# Shaping a minibinder against a Methanohalophilus acetyltransferase

The target is UDP-4-amino-4,6-dideoxy-N-acetyl-beta-L-altrosamine N-acetyltransferase from Methanohalophilus, possibly a single domain of it: MEILGILKSNIKLDDFELINYLNLSTTEKEMVRTWRNLEDVRKWMYNDHIISKEEHSTFLDKLHIDCSNFYWLVRHIENGYLGVLSINKVDLKNKHAYFGTYANPESKILGKGYLLDKLAIKLAFNEINLHSLKLEVIEKNKGVIFLHKKVGFEIEGKLKEYVLKKGQWENVVVMGILNRK

The starting design is a 68-residue minibinder: MDEELKRELEEFLRERGLEKFLPFALAFLIDGDGYFSVPDEVFEKYSDEELDDPWDAMLEFMAEYRRR

In silico complex, binder last:
Amino acid sequence: MEILGILKSNIKLDDFELINYLNLSTTEKEMVRTWRNLEDVRKWMYNDHIISKEEHSTFLDKLHIDCSNFYWLVRHIENGYLGVLSINKVDLKNKHAYFGTYANPESKILGKGYLLDKLAIKLAFNEINLHSLKLEVIEKNKGVIFLHKKVGFEIEGKLKEYVLKKGQWENVVVMGILNRK
Amino acid sequence: MDEELKRELEEFLRERGLEKFLPFALAFLIDGDGYFSVPDEVFEKYSDEELDDPWDAMLEFMAEYRRR
């Protein structure tokens, strides 16, 4: 219950505030939907569908009772919104989860993806004390895979022809990092 | 894209003999396309080991920039 309370709260990490999706303002709700619908963001998502206001509102409403999936809007205390961070498929017994992220394309903060990765690891290992954190990434996204390796993730497997995107089957790489304390 | 910041990054890399890695550094530090878009040519041309030095330089550049 203490960990679940943290997962449903705003969290301060370094110079960033992670604003839980349960606490988004009306403007912030529309902002993250708009980011999610940008072509440069959508092309790397499993679901390539444009998300309507109604679909997004339904999604946000369901988060109130979701005990496995948690989302934050990431804001630098001085430099504006960095992006979005999620922790998914949380298993508190086995102390593992998946993470997802995408950056605000309009942010001028340097190294957005690197910062989001570091925040995800701090959240997972320092705030909620998971044993491991996993991610899935489309194999073609070689830059993101390289970034994940540099912050400590290792490739653990490949899901062959796992998602269908624009008429093409795409491989997905599974990567993981362990909390070595 | 901030052209002054781009020139600063290029000069930082040039001072270290790493100017050829500018497209790689731009993609990780400044690219504003919503997710990382490193040109495929970078990974076709260079091994992960060859990208260690420009990676370390990028982290150094970030650290110096944040102190301003």

The site includes a target helix bearing G143, V144, F146 and L147, with K142, K149 and K150 along it. Nearby lie the target's L110–L115 segment and a helical patch containing D40 and W44. The binder presents helices 2, 3 and 4 and the loop around its residues 33–38.

All structures and binding effects here, however plausible, are predictions rather than measurements. Each mutant is built on and compared with the template, the best design so far. Swaps always refer to binder residues.

## 1. D31Y/G34W/F43Y

Predicted affinity falls with D31Y/G34W/F43Y, so the starting design remains the template. In the binder's loop, G34 forms a backbone hydrogen bond with target A103. W34 loses this bond and rests against target T101 and V144 instead. Binder Y31 gives up a faint contact with target K112, while Y43 in helix 3 keeps the partners of F43. Glycine may allow a close backbone approach that tryptophan prevents, although the swaps cannot be judged separately.

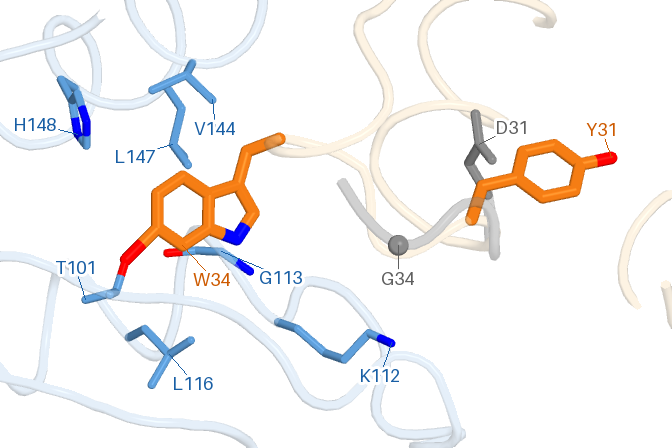
G34W and D31Y near target T101, K112 and V144, with the old binder laid onto the new pose, old side chains in gray, new ones in orange and target residues in blue. Dashes in these pictures mark polar contacts in a single prediction; only those that persist from model to model count as bonds in the text.

## 2. M1Y/G34L/F61K

M1Y/G34L/F61K is expected to reduce affinity and is set aside. Binder L34 also loses the bond to target A103 and only grazes N141 and V144. In helix 4, K61 abandons the hydrophobic contact of F61 with target L110, and Y1 finds no lasting partner. Binder V38 also leaves target G143, so several losses may contribute.

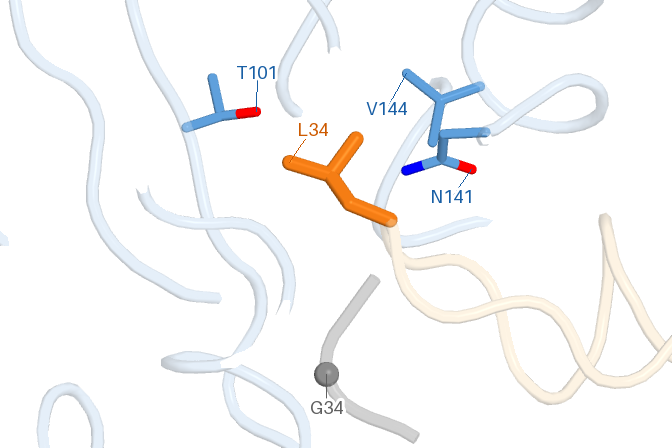
G34L beside target T101, N141 and V144, with the old binder laid onto the new pose.

## 3. F43E/L59W

With F43E/L59W, the modelled interface deteriorates sharply, and the template stays. Binder F43 lies against target K142, G143 and F146, while L59 meets target Y114. The mutant cannot be placed reliably, so its contacts are unknown. Putting a charge on a largely nonpolar surface could be costly, as could crowding Y114 with a bulky ring.

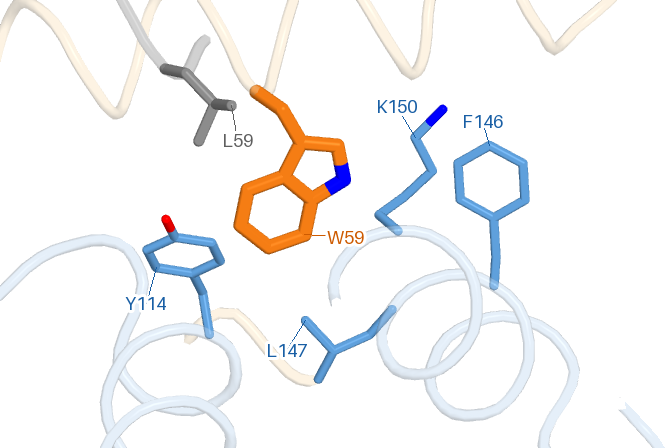
L59W with target Y114, F146, L147 and K150.

## 4. L29Q/G32I/Y35Q

Predicted affinity drops for L29Q/G32I/Y35Q, which is not kept. At the end of binder helix 2, Q29 touches target L110 but loses the backbone hydrogen bond of L29 to G111. Binder Y35 reaches target W44, T101, Y102 and V144, whereas Q35 retains only W44. Like the glycine it replaces, I32 merely brushes the target. New contacts from binder L5 and R66 to target L110 apparently fail to compensate.

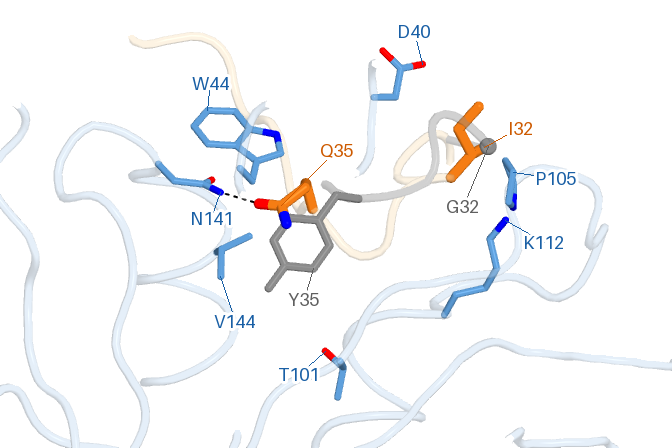
Y35Q and G32I among target D40, W44, T101, P105 and V144.

## 5. S37D/W55Y/F61M

The modelled interface deteriorates with S37D/W55Y/F61M, leaving the template unchanged. Binder W55, in helix 4, spans target Y114, F146, L147 and K150. Y55 holds only F146 and K150, perhaps because its hydroxyl suits this hydrophobic patch poorly. Binder M61 loses target L110, and V38 loses G143. The mutant falls behind even though its D37 gains a salt bridge to target K43 and its L5 reaches L110.

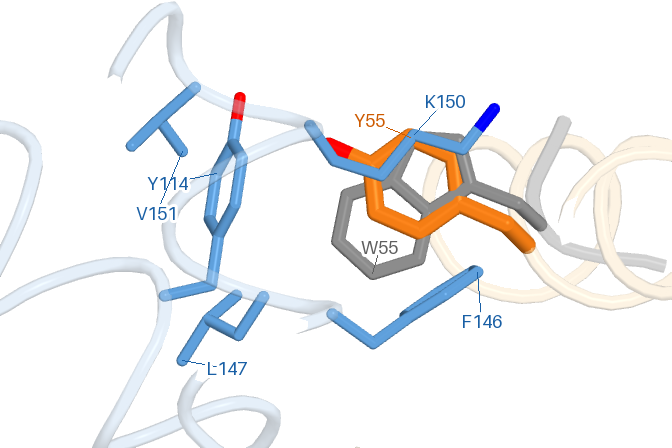
W55Y facing target Y114, F146, L147 and K150.

## 6. G34L/W55Q

G34L/W55Q is expected to reduce affinity greatly and is discarded. No dependable binding geometry emerges. The swaps remove the binder glycine that bonds to target A103 and replace the broad ring at position 55 with a flexible polar amide. G34L also occurs in mutant 2, where the loss is milder, which casts suspicion on Q55 without isolating it.

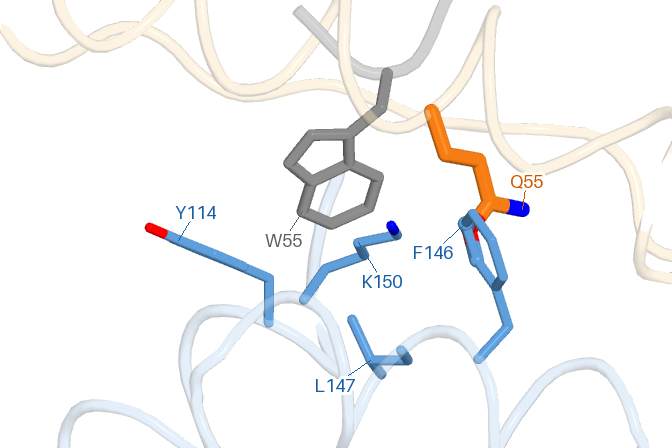
W55Q with target Y114, F146, L147 and K150.

## 7. D2M/E60K/M62R

Predicted affinity rises with D2M/E60K/M62R, and this mutant becomes the template. In binder helix 4, M62 touches target L110, G111, Y114 and L115. R62 keeps L110 and L115 and adds a hydrogen bond to the L110 backbone. Arginine plausibly suits this spot because its aliphatic stem can lie along the leucines while its tip donates a bond.

Binder L5 and L29 also gain contact with target L110, as F61 loses it and V38 leaves G143. Positions 2 and 60 have no persistent target partner before or after, but their swaps could contribute indirectly through charge or helix stability.

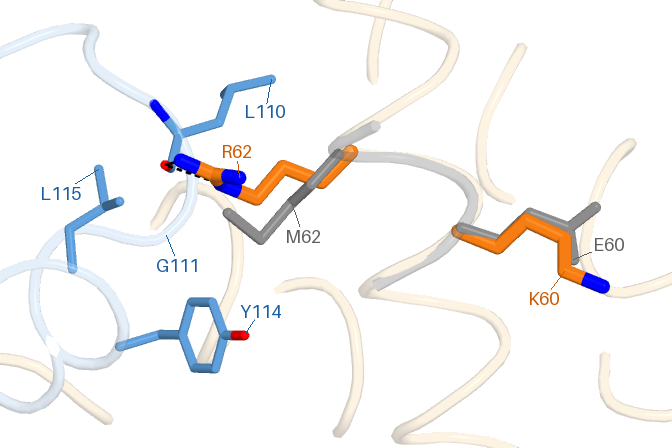
M62R and E60K near target L110, G111, Y114 and L115.

## 8. F24S/L29G/D33E

A steep fall in predicted affinity follows F24S/L29G/D33E, so mutant 7 remains the template. Binder F24 normally contacts target F146, and L29 meets L110 while bonding to G111. Serine and glycine strip this hydrophobic bulk from helix 2, and E33 preserves a negative charge that sits close to target D40 in the template. The mutant's placement is too uncertain to show which change matters most.

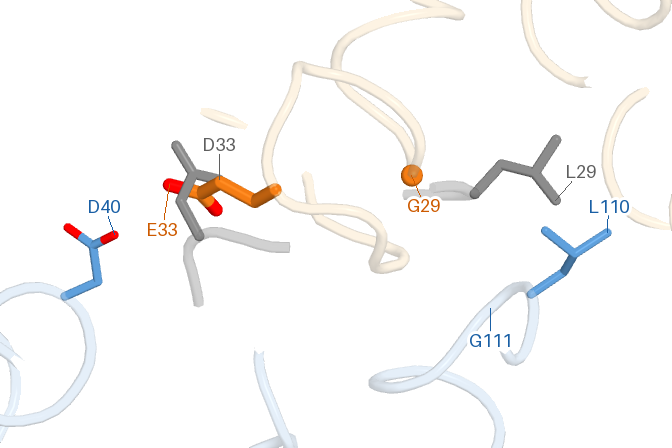
D33E and L29G with target D40, L110 and G111, the mutant laid onto the earlier design's pose.

## 9. L29I/D48G

L29I/D48G lowers predicted affinity and is not carried forward. Binder I29 preserves both the contact with target L110 and the backbone bond to G111. The visible change is in helix 4, where D48 touches target F146 and forms a salt bridge with K149. G48 loses the bridge and scarcely reaches F146. Since glycine also tends to destabilize helices, D48G is the likelier cause.

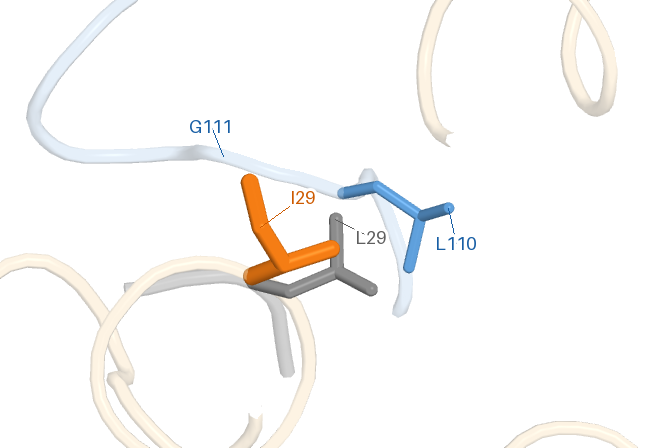
L29I beside target L110 and G111.

## 10. Y35N/L59K

The modelled interface worsens with Y35N/L59K, and the template stands. Here binder Y35 hydrogen-bonds to target T101 and contacts G113 and V144. N35 instead bonds to the backbone of target D40 and touches W44. Binder K59 still meets target Y114, but brings a positive charge to a region that already holds target K150. Either swap could be responsible.

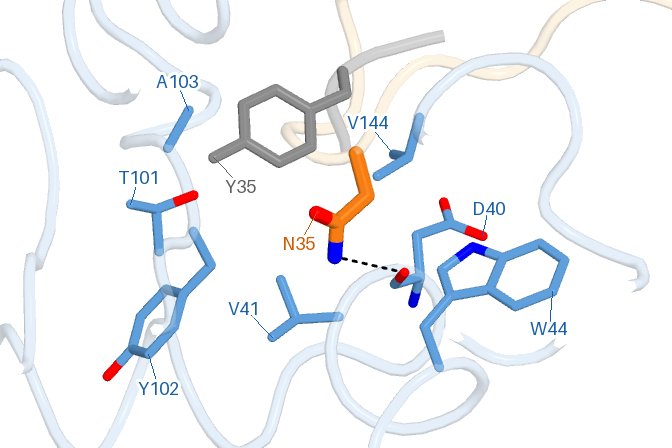
Y35N among target D40, W44, T101 and V144.

## 11. F28Y/W55F

F28Y/W55F is expected to enhance affinity and becomes the new template. In binder helix 2, F28 contacts target G143, F146 and L147. Y28 keeps only G143, but adds a hydrogen bond to its backbone, which is accessible because glycine has no side chain. Binder F55 retains all the partners of W55, and neighboring D56 gains a salt bridge to target K150.

Taken with the tyrosine and glutamine mutants, this suggests that position 55 prefers a ring without a polar tip and does not need tryptophan's full size. The gain belongs to the two swaps jointly.

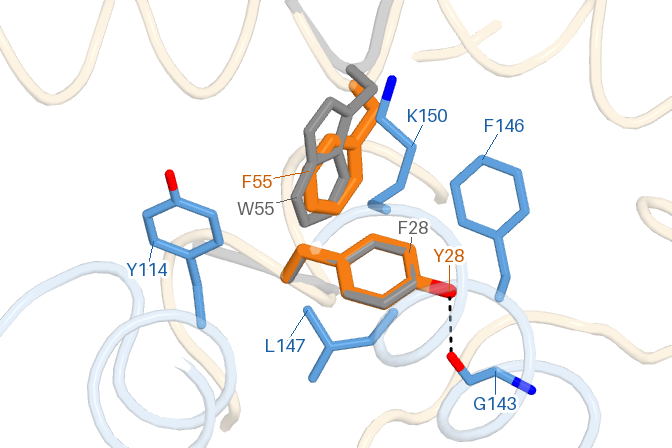
W55F and F28Y with target Y114, G143, F146, L147 and K150.

## 12. L5V/F36E/D52S

Predicted affinity holds roughly steady with L5V/F36E/D52S, so mutant 11 stays as the template. Binder V5, in helix 1, still reaches target L110, and S52 replaces the salt bridge to target K150 with a hydrogen bond. In the loop, E36 exchanges the contact of F36 with target V144 for K43 and W44, close to the like charge of D40. Binder M2 picks up target K108. These changes may be individually mild or may offset one another.

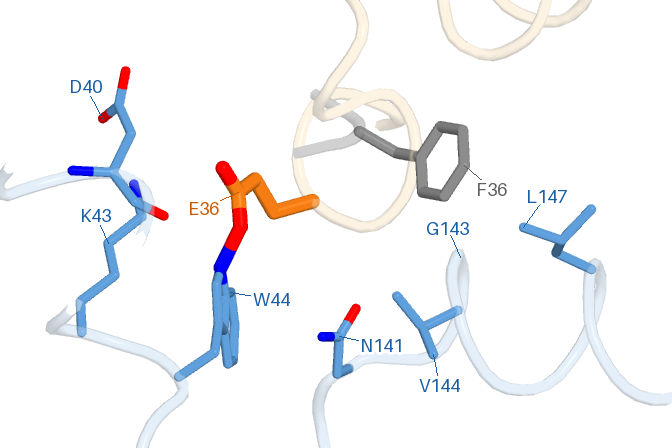
F36E near target D40, K43, W44 and V144.

## 13. L51F/L59V

L51F/L59V makes predicted affinity fall sharply and is dropped. Binder F51 touches target F146 as L51 does, but the shorter V59 no longer holds target Y114. Nearby, binder D48 loses F146, and F55 loses both F146 and L147. A larger residue at one point and a smaller one at another may shift helix 4 off its seat, even though both swaps stay hydrophobic.

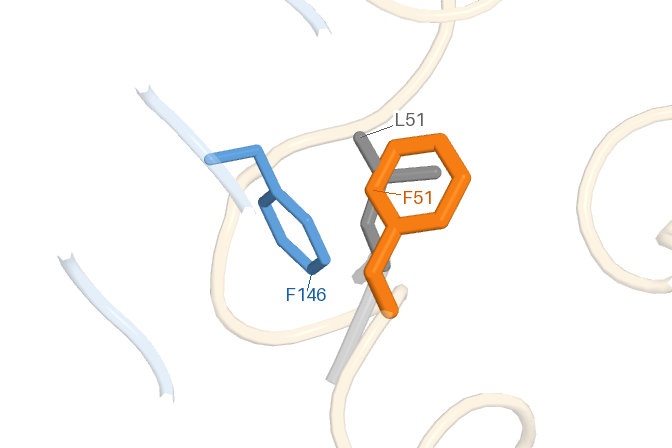
L51F against target F146.

## 14. Y35A/Y65W

The modelled interface is about as good with Y35A/Y65W, and the template is retained. Binder Y35 now lies against target D40, V41 and W44 and bonds to the V41 backbone, whereas A35 only skims V144. W65, in helix 4, keeps the contact of Y65 with target L110. The contacts do not explain why so large a loss is tolerated. Y35 changes partners between templates and may be a loose anchor, or W65 may compensate.

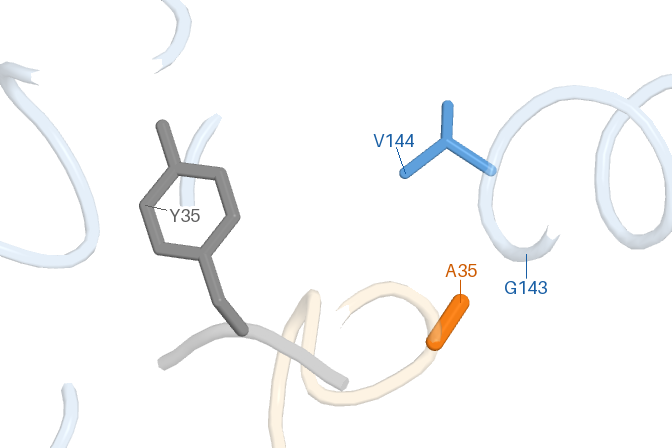
Y35A near target G143 and V144, with the old binder laid onto the new pose.

## 15. F36E/D48E

F36E/D48E leaves predicted affinity essentially unchanged and does not replace the template. Binder E36 again leaves target V144, this time touching K43. E48 preserves the contact with target F146 and the salt bridge to K149, and also lies along that lysine. Compared with the glycine in mutant 9, this suggests that either acidic residue can serve at position 48.

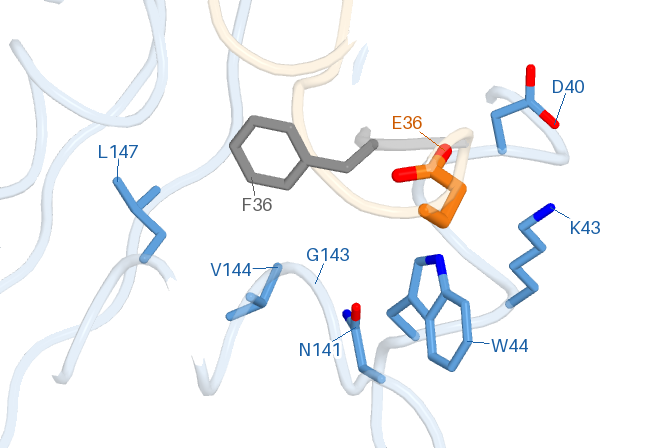
F36E with target D40, K43, W44 and V144.

## What the predictions favor

The best design overall is mutant 11, which carries D2M/F28Y/W55F/E60K/M62R and has a confidently modelled interface: MMEELKRELEEFLRERGLEKFLPFALAYLIDGDGYFSVPDEVFEKYSDEELDDPFDAMLKFRAEYRRR

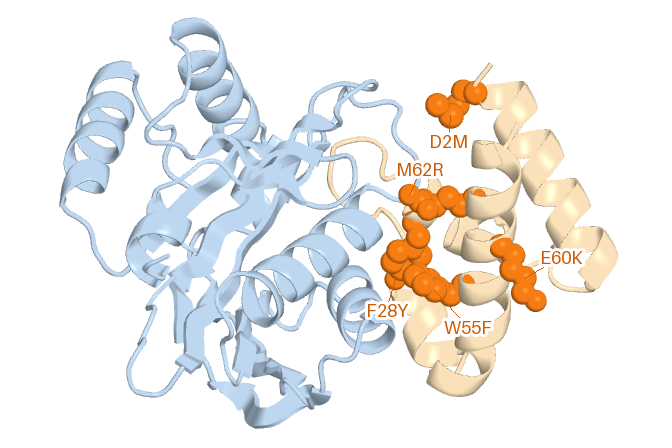
The final complex, with the target in pale blue, the binder in pale orange and side chains that differ from the start as orange spheres.

The predictions favor well-fitted hydrophobic cover over target F146, L147 and Y114. Binder F24, F43, L51, F55 and L59 supply it, with phenylalanine or tryptophan at 55 and leucine at 59. Target L110 provides another anchor, surrounded by binder L5, L29, R62 and Y65.

Polar groups appear most useful where they have a definite partner. Binder Y28 and R62 bond to the backbones of target G143 and L110, and L29 bonds through its own backbone to G111. Acidic residues at binder positions 48, 52 and 56 meet target K149 and K150, although serine at 52 is tolerated in one mutant. Positions 35 and 36 seem more permissive in the final design.

Because every mutant combines swaps, the cautions are inferences. The predictions argue against enlarging binder G34, placing glycine at 48, making positions 24, 43 or 55 more polar, and altering the fit of the leucines at 51 and 59.